The binder covered a largely helical surface of its target, a sigma-70 family RNA polymerase sigma factor from a Gammaproteobacteria bacterium. Leucine, valine, methionine and phenylalanine side chains made a nonpolar patch there, bordered by arginines and aspartates.

Target sequence: MDPINDDELARRIQRGDRDAFDTLVRRHQDRIYRLATAMLNSSHAAADATQEVFLRAWTGLPRFRFRSTVFTWLYATLRNVCRELNRRERETGELPADIPDDGPGPGRGVDAERRLDAVLRTIRQLPGRQRDVVLLRVFEDLSVAETAVALGMASGTVKAHLNRAMSRLREADKRISHEVQE

Starting minibinder, 73 residues: MDDDELSDEDMEEFVKFLFYYNYAYKYNPEKAEELWEKFLDALASNDKKKMKKIVKEVKKFFEEIEKERKKKR

Modelled complex:
């Protein structure tokens, strides 16, 4: 049976349907959390950001205009939450408090672990627009056009950001791969 | 020659694989390691078609995990 699509859930939420909101949360929370872990340095911060996204969704989706997908709206919200968290971290000079709970590292294979760590670290260090493009284009498999709409930029700009980001990722992986072979 | 020439598309596939691998490993490390070894073989042989196939496999595996989690919740 096909689930109710996100637009219909959003329309029900606009009418005050709390069960529709619960359905939306269950549908999207894992992918929002997954994206948050790619944007933030700790599992605690990623969990907090995910919770904050859905708190904002409860108050913001009643005004949703259907000019984008619900996921695109949730992603834009996540981006803003993560930017606010990262700004506060820079201003305090301290990392967010981390709960040593569910933040298992990447897999334990030496080569796989090193390469995954390098990729994730590089993604987190990308300029914000390049990181957004990588996350949406590569991890969420959005088309160039869909990514352009989601981020409010031209398709050519998406392609340029992706190219630059892939260059940085390629160089990071090449360094790790070279060290393993030597 | 080929070790200097990961195309942007190949790098995209590699990043996709690593991302799905990371989550798949948490739920079934044996299957994830199987897919990792297959991907490394495809990478070493510069087999772009096989790399894309394996990325689709790990994505499908991730989606099956997500479907099972939603049923239980």
């Amino acid at each position: 049976m096909d689930p109710i699509n996100d637009d219909e859930l959003a329309r029900r939420i606009q009418r005050g349907d709390r069960d529709a909101f619960d359905t939306l949360v269950r549908r999207h929370q894992d992918r929002i959390y997954r994206l948050a872990t790619a944007m933030l340095n700790s599992s605690h911060a990623a969990a907090d950001a995910t919770q904050e996204v859905f708190l904002r969704a409860w108050t913001g989706l009643p005004r949703f205009r259907f000019r984008s997908t619900v996921f695109t709206w949730l992603y834009a919200t996540l981006r803003n939450v993560c930017r606010e968290l990262n700004r506060r971290e820079r201003e305090t000079g301290e990392l967010p408090a981390d709960i040593p709970d569910d933040g298992p590292g990447p897999g334990r294979g030496v080569d796989a672990e090193r390469r995954l760590d390098a990729v994730l670290r590089t993604i987190r260090q990308l300029p914000g627009r390049q990181r957004d493009v990588v996350l949406l284009r590569v991890f969420e498999d959005l088309s160039v056009a869909e990514t352009a709409v989601a981020l409010g930029m031209a398709s050519g700009t998406v392609k340029a950001h992706l190219n630059r980001a892939m260059s940085r990722l390629r160089e990071a992986d090449k360094r790790i791969s070279h060290e393993v072979q030597e | 020659m080929d070790d200097d020439e990961l195309s942007d598309e190949d790098m995209e596939e590699f990043v996709k694989f690593l991302f799905y691998y990371n989550y798949a490993y948490k739920y079934n490390p044996e299957k994830a390691e199987e897919l990792w070894e297959k991907f490394l073989d495809a990478l070493a042989s510069n087999d772009k078609k096989k790399m894309k196939k394996i990325v689709k496999e790990v994505k499908k595996f991730f989606e099956e995990i997500e479907k099972e989690r939603k049923k239980k919740r």

The first of the binder's three helices supplied most of the contacts, reaching from the target's Met166 and Arg170, across Val138 and Phe139, to Arg34. Every structure and binding outcome here came from prediction, not measurement. Each step altered the running best, and its substitutions were carried forward only if they improved on it.

## Step 1: Position 59

Changing lysine 59 to methionine, in the binder's third helix, left predicted affinity about level. Lys59 had formed a salt bridge with the target's Asp141, whereas the uncharged methionine found no lasting partner. That ion pair apparently contributed little.

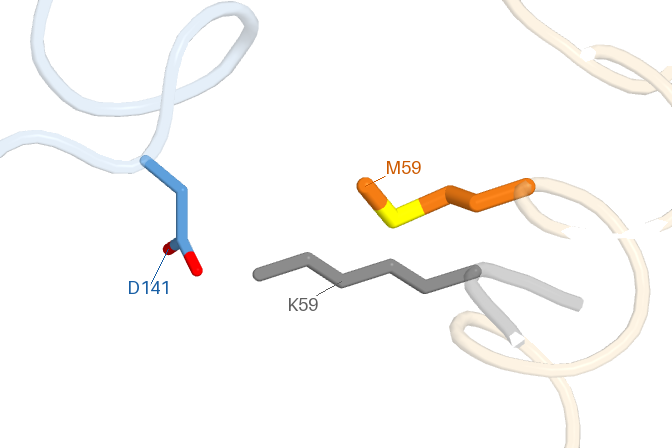
Lysine 59 to methionine, with the old side chain in gray, the new one in orange and the target's Asp141 in blue. These views use one predicted model apiece and draw its polar contacts as dashes; the text counts only contacts that most of the models share.

## Step 2: Position 40

With leucine 40 changed to phenylalanine in the second helix, computed binding went down. Leu40 had only grazed the target's Asp111 and Arg115, and the variant could not be placed reliably. Such light contacts did not explain the loss.

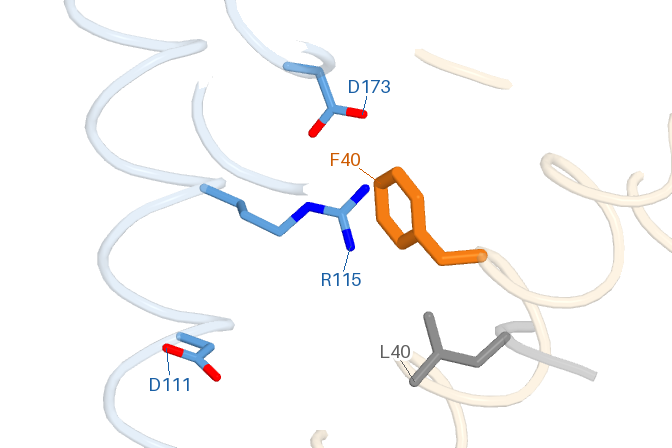
Leucine 40 to phenylalanine, with the target's Asp111, Arg115 and Asp173.

## Step 3: Positions 6 and 7

Two loop substitutions, leucine 6 to methionine and serine 7 to valine, left computed binding much as it was. Val7 settled against the target's Leu162, but hydrogen bonds were lost from the binder's residue 6 backbone to the target's Arg170 and from the binder's Asp8 to the target's Asn163. Gain and losses may have cancelled.

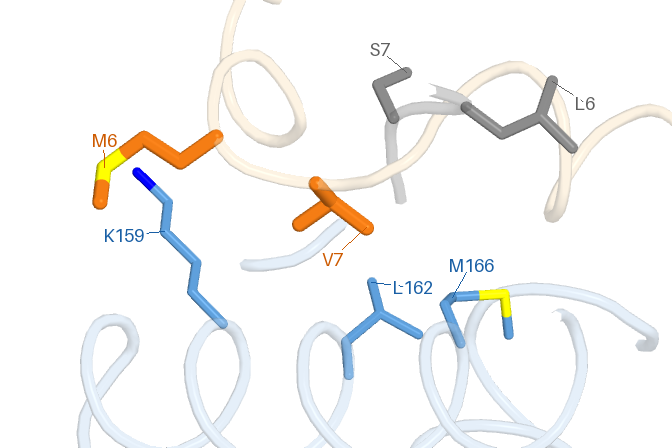
Leucine 6 to methionine and serine 7 to valine near the target's Lys159, Leu162 and Met166, with the old binder overlaid on the new pose.

## Step 4: Position 19

Changing phenylalanine 19 to glutamate, in the first helix, made predicted affinity fall. The ring had rested against the target's Arg34 and Phe139, and the variant had no dependable binding mode. Even with an arginine nearby, a carboxylate was probably a poor replacement for nonpolar packing.

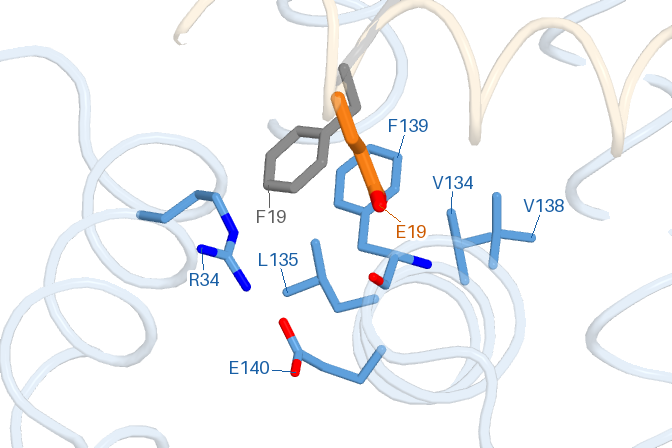
Phenylalanine 19 to glutamate, overlaid on the earlier pose beside the target's Arg34, Leu135, Val138 and Phe139.

## Step 5: Position 69

After the substitution of arginine 69 to tyrosine in the third helix, predicted affinity held steady. A salt bridge to the target's Asp30 gave way to a glancing contact, and some packing changed elsewhere. This ion pair, too, seemed dispensable.

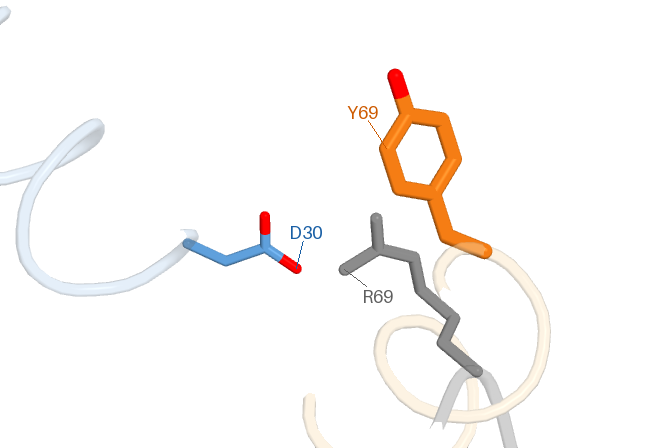
Arginine 69 to tyrosine, beside the target's Asp30.

## Step 6: Position 23

Tyrosine 23 to lysine, in the first helix, decreased predicted affinity. Tyr23 had lain against the target's Arg34, hydrogen bonding to that residue's backbone and to Thr37. The variant's placement was uncertain, but a flexible cation would plausibly lose the ring's packing and be repelled by the arginine.

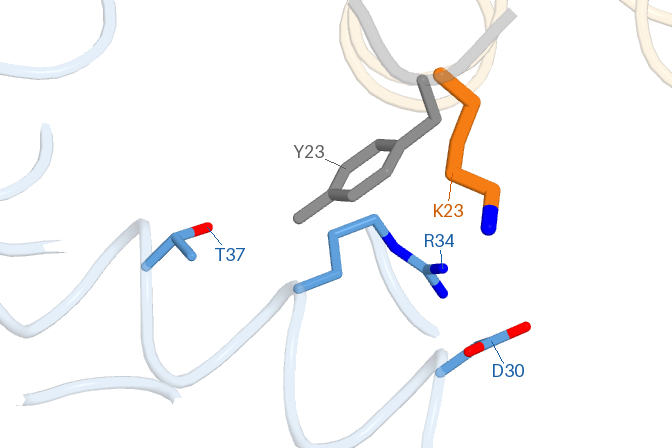
Tyrosine 23 to lysine, with the target's Asp30, Arg34 and Thr37.

## Step 7: Position 20

Changing tyrosine 20 to isoleucine in the same helix sent computed binding down. Tyr20 had merely brushed the target's Phe139, and the variant gave no trustworthy complex, so the contacts left the cause open.

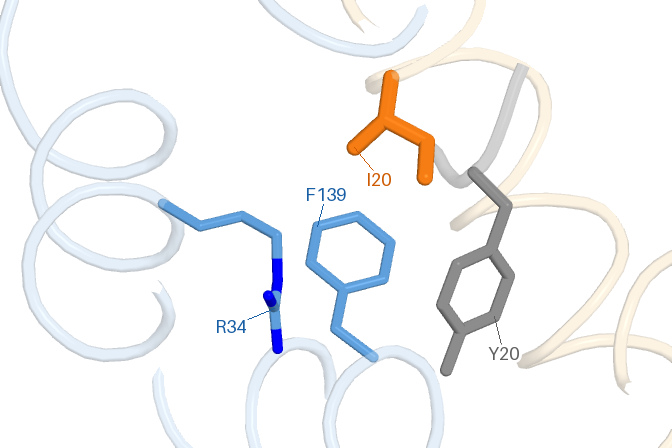
Tyrosine 20 to isoleucine, overlaid on the earlier pose near the target's Arg34 and Phe139.

## Step 8: Positions 14 and 36

Phenylalanine 14 to lysine, together with tryptophan 36 to tyrosine, left predicted affinity essentially unchanged. In the first helix, Phe14 had packed against the target's Arg115 and Asp173. Lys14 made a salt bridge with the aspartate but brought positive charge close to the arginine, probably a mixed bargain. In the second helix, Tyr36 kept the tryptophan's contact with the target's Ala112.

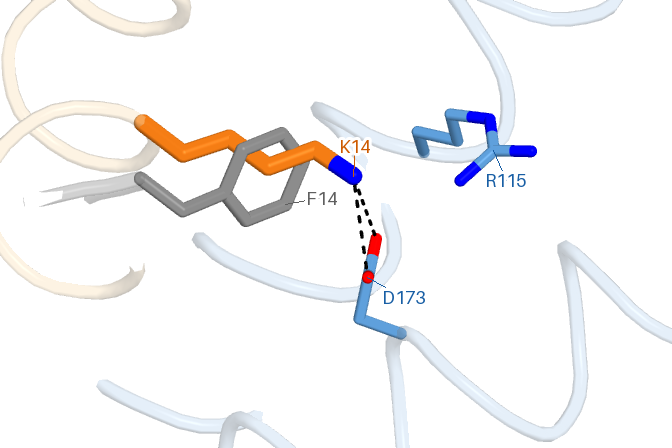
Phenylalanine 14 to lysine, with the target's Arg115 and Asp173.

## Step 9: Positions 8 and 11

When aspartate 8 to tryptophan was combined with methionine 11 to glutamate, both in the first helix, predicted affinity fell. Asp8 had hydrogen bonded to the target's Asn163 and paired with its Arg170, while Met11 had nestled against the target's Met166, Leu169 and Arg170. No convincing bound arrangement emerged. Losing the polar contacts, putting a charge into nonpolar surroundings, or both could have been responsible.

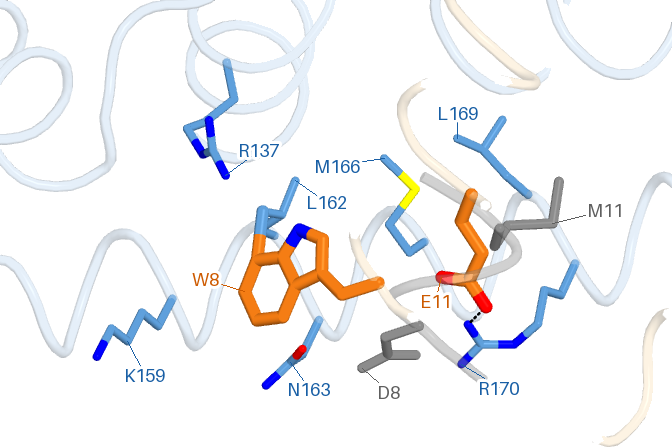
Aspartate 8 to tryptophan and methionine 11 to glutamate, with the target's Asn163, Met166, Leu169 and Arg170.

## Step 10: Position 36

Tryptophan 36 to tyrosine, this time alone, increased predicted affinity, and the variant became the running best. Tyr36 retained the packing against the target's Ala112, extended it to Asp111, and hydrogen bonded to both Asp111 and Arg115. A phenolic hydroxyl can donate and accept hydrogen bonds, which likely suited this charged border. The comparison with step 8 suggested that the binder's Lys14 had cancelled the benefit there.

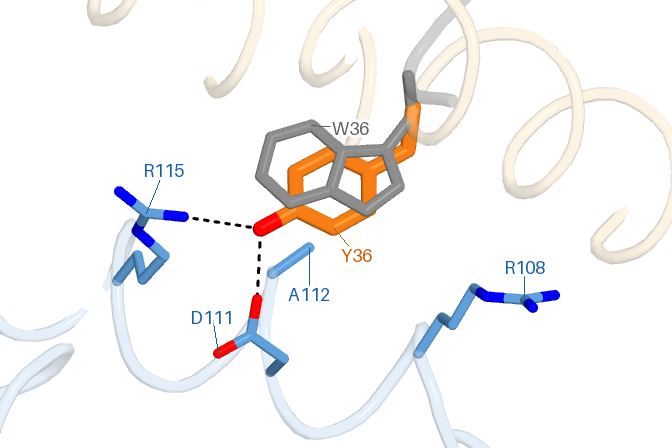
Tryptophan 36 to tyrosine, with the target's Arg108, Asp111, Ala112 and Arg115.

## Step 11: Positions 6 and 14

With leucine 6 to aspartate and phenylalanine 14 to aspartate, computed binding went down sharply. Leu6 had held the target's Arg170 by packing and a backbone hydrogen bond, and Phe14 had leaned on the target's Arg115. Short carboxylates presumably could not replace that packing, despite their complementary charge. The variant's position was unresolved, and neither substitution could be singled out.

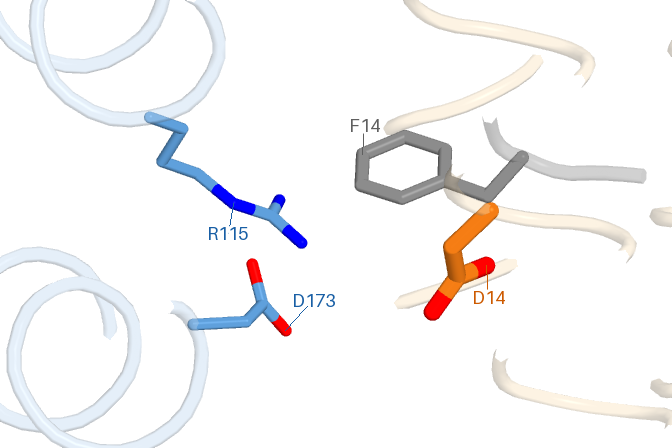
Phenylalanine 14 to aspartate, with the target's Arg115 and Asp173.

## Step 12: Position 15

Trimming valine 15 to alanine, in the middle of the first helix, decreased predicted affinity. Val15 had fitted among the target's Val119, Val138 and Phe139. Although the variant could not be positioned with confidence, the missing methyl groups probably left this nonpolar site underfilled.

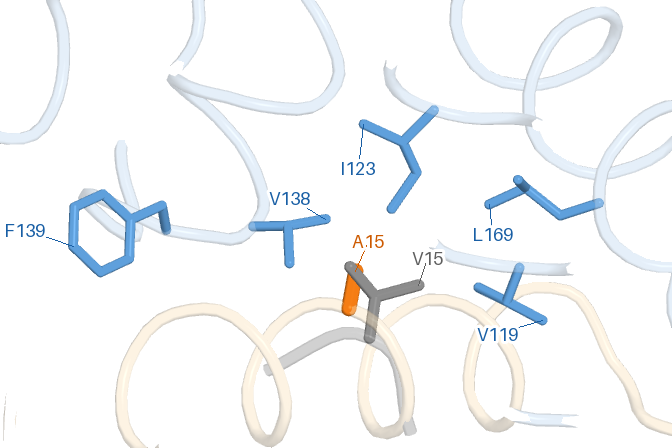
Valine 15 to alanine, among the target's Val119, Ile123, Val138, Phe139 and Leu169.

## Step 13: Positions 8 and 19

Aspartate 8 to asparagine came with phenylalanine 19 to leucine, and predicted affinity rose. Both joined Tyr36 in the running best. Asn8 exchanged a salt bridge with the target's Arg170 for hydrogen bonds to that residue and Asn163, while staying against Met166. Leu19 kept the ring's contacts with the target's Arg34 and Phe139 but gave up one with Ala38. The neutral amide, the smaller hydrophobe or both may have fitted better; this step did not separate them.

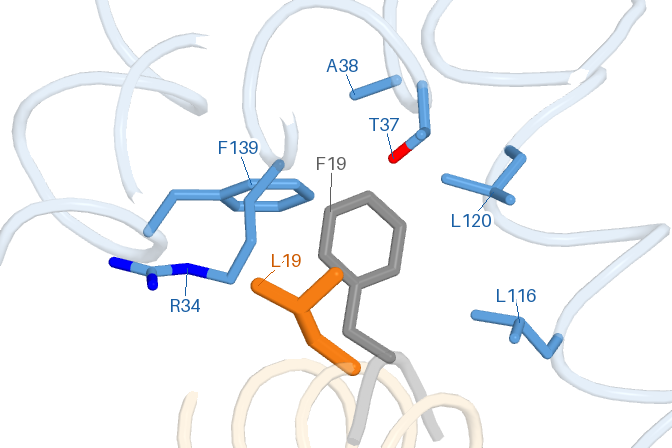
Phenylalanine 19 to leucine, with the target's Arg34, Ala38, Leu116 and Phe139.

## Step 14: Position 21

On changing tyrosine 21 to tryptophan in the first helix, computed binding went up greatly, and the substitution was carried forward. Tyr21 had touched the target's Ala112, whereas the larger indole lay against Pro104 in a target loop. Proline rings often pack well on aromatic faces.

The binder also shifted. Its Met11 gained the target's Val119 and Asp173, and its Phe14 moved from the target's Arg115 to Leu116, while its Leu6 and Val15 lost packing with the target's Arg170 and Val119, respectively. The improvement may have owed as much to this reseating as to the proline contact.

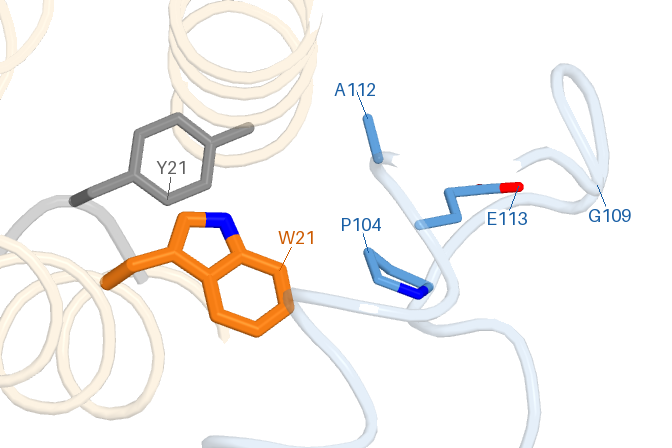
Tyrosine 21 to tryptophan, with the target's Pro104, Gly109, Ala112 and Glu113.

## Step 15: Position 12

Glutamate 12 to glutamine, in the first helix, made no appreciable difference to predicted affinity. Both side chains lay against the target's Met166, suggesting that charge mattered little here. A new hydrogen bond from the binder's Tyr20 to the target's Asp141 brought no evident advantage.

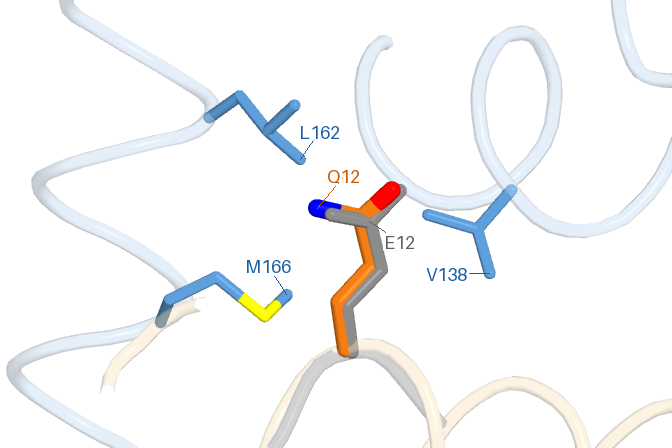
Glutamate 12 to glutamine, with the target's Val138, Leu162 and Met166.

## Step 16: Positions 22 and 70

Asparagine 22 to arginine in the first helix, paired with lysine 70 to arginine in the third, lowered computed binding. The old side chains had scarcely reached the target, whereas Arg22 met its Leu116 and Arg70 formed a salt bridge with its Asp30. However, the binder moved, parting its Met11 from the target's Val119 and Asp173 and its Phe14 from the target's Leu116. Losing this packing from step 14 probably outweighed the new contacts.

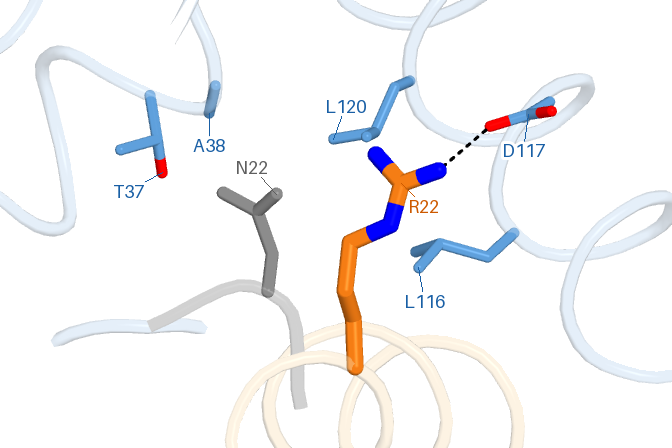
Asparagine 22 to arginine, with the target's Thr37, Ala38, Leu116 and Asp117.

## Step 17: Position 19

Returning leucine 19 to phenylalanine made predicted affinity fall. In the running best, Leu19 lay against the target's Leu135 and Phe139; the ring touched Arg34 and Phe139 instead. The binder shifted, and its Met11 and Phe14 lost the same contacts as in step 16. This single substitution supported a contribution from leucine itself, perhaps because its size suited the reseated helix.

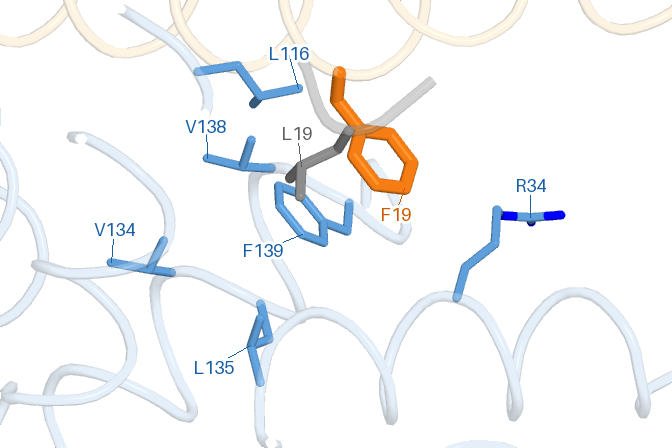
Leucine 19 to phenylalanine, with the target's Arg34, Leu116, Leu135 and Phe139.

## Step 18: Positions 12 and 19

When glutamate 12 to glutamine accompanied leucine 19 to phenylalanine, predicted affinity decreased. Gln12 added contact with the target's Val138, but Phe19 again traded the target's Leu135 for Arg34. As the binder moved, its Met11 and Phe14 left the target's Val119, and Phe14 also left the target's Leu116. Given steps 15 and 17, phenylalanine was the likely cause.

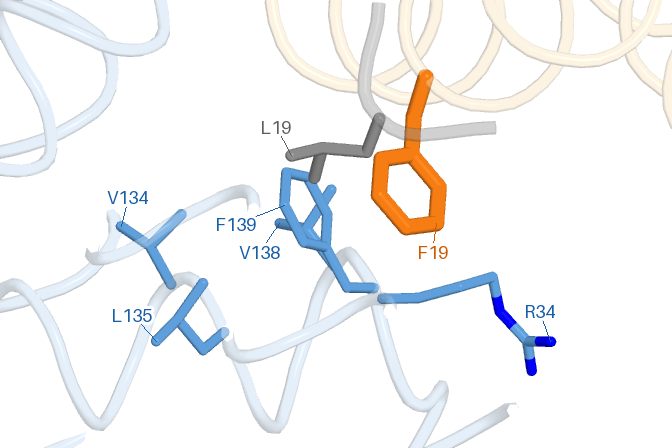
Leucine 19 to phenylalanine, with the target's Arg34, Leu135, Val138 and Phe139.

## The resulting design

The best design came from step 14, with predicted affinity far above that of the start. It carried aspartate 8 to asparagine, phenylalanine 19 to leucine, tyrosine 21 to tryptophan and tryptophan 36 to tyrosine, and its interface was modelled with confidence.

Final sequence: MDDDELSNEDMEEFVKFLLYWNYAYKYNPEKAEELYEKFLDALASNDKKKMKKIVKEVKKFFEEIEKERKKKR

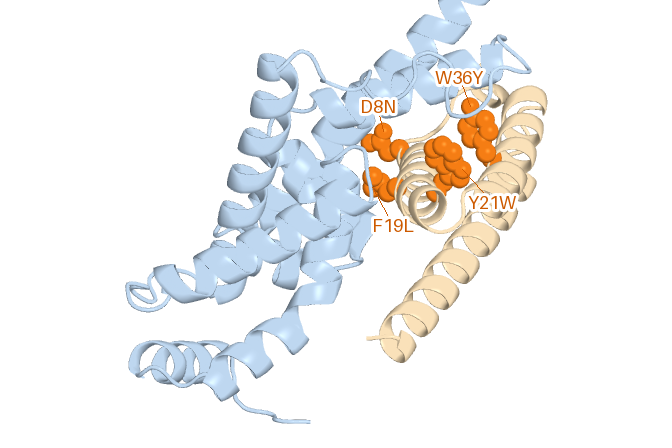
The whole final complex, with the target in pale blue, the binder in pale orange and the side chains that differ from the start as orange spheres.

## What the predictions favored

The predictions favored a nonpolar face on the binder's first helix, formed by Met11, Phe14, Val15, Leu18 and Leu19 and laid over the target's Leu116, Val119, Leu135, Val138, Phe139 and Met166. Valine outperformed alanine at binder position 15, and leucine outperformed phenylalanine at 19. Tryptophan at 21, reaching the target's Pro104, brought the largest computed gain.

Around that face, the preferred binder had Asn8 hydrogen bonding to the target's Asn163 and Arg170, and tyrosines at its own positions 20, 23 and 36. In the final complex, Tyr20 bonded to the backbone of the target's Phe139, Tyr23 lay by the target's Arg34 and Thr37, and Tyr36 had exchanged its earlier hydrogen bonds for packing against the target's Pro104 and Leu116.

The predictions argued against phenylalanine at binder position 40, isoleucine at 20, lysine at 23 and acidic residues on the nonpolar face, although those at 11 and 14 were tried only alongside other substitutions. Salt bridges from the third helix seemed to matter little, and new contacts did not pay in computed binding when they came at the cost of the packing that the binder's Met11 and Phe14 made in the final complex.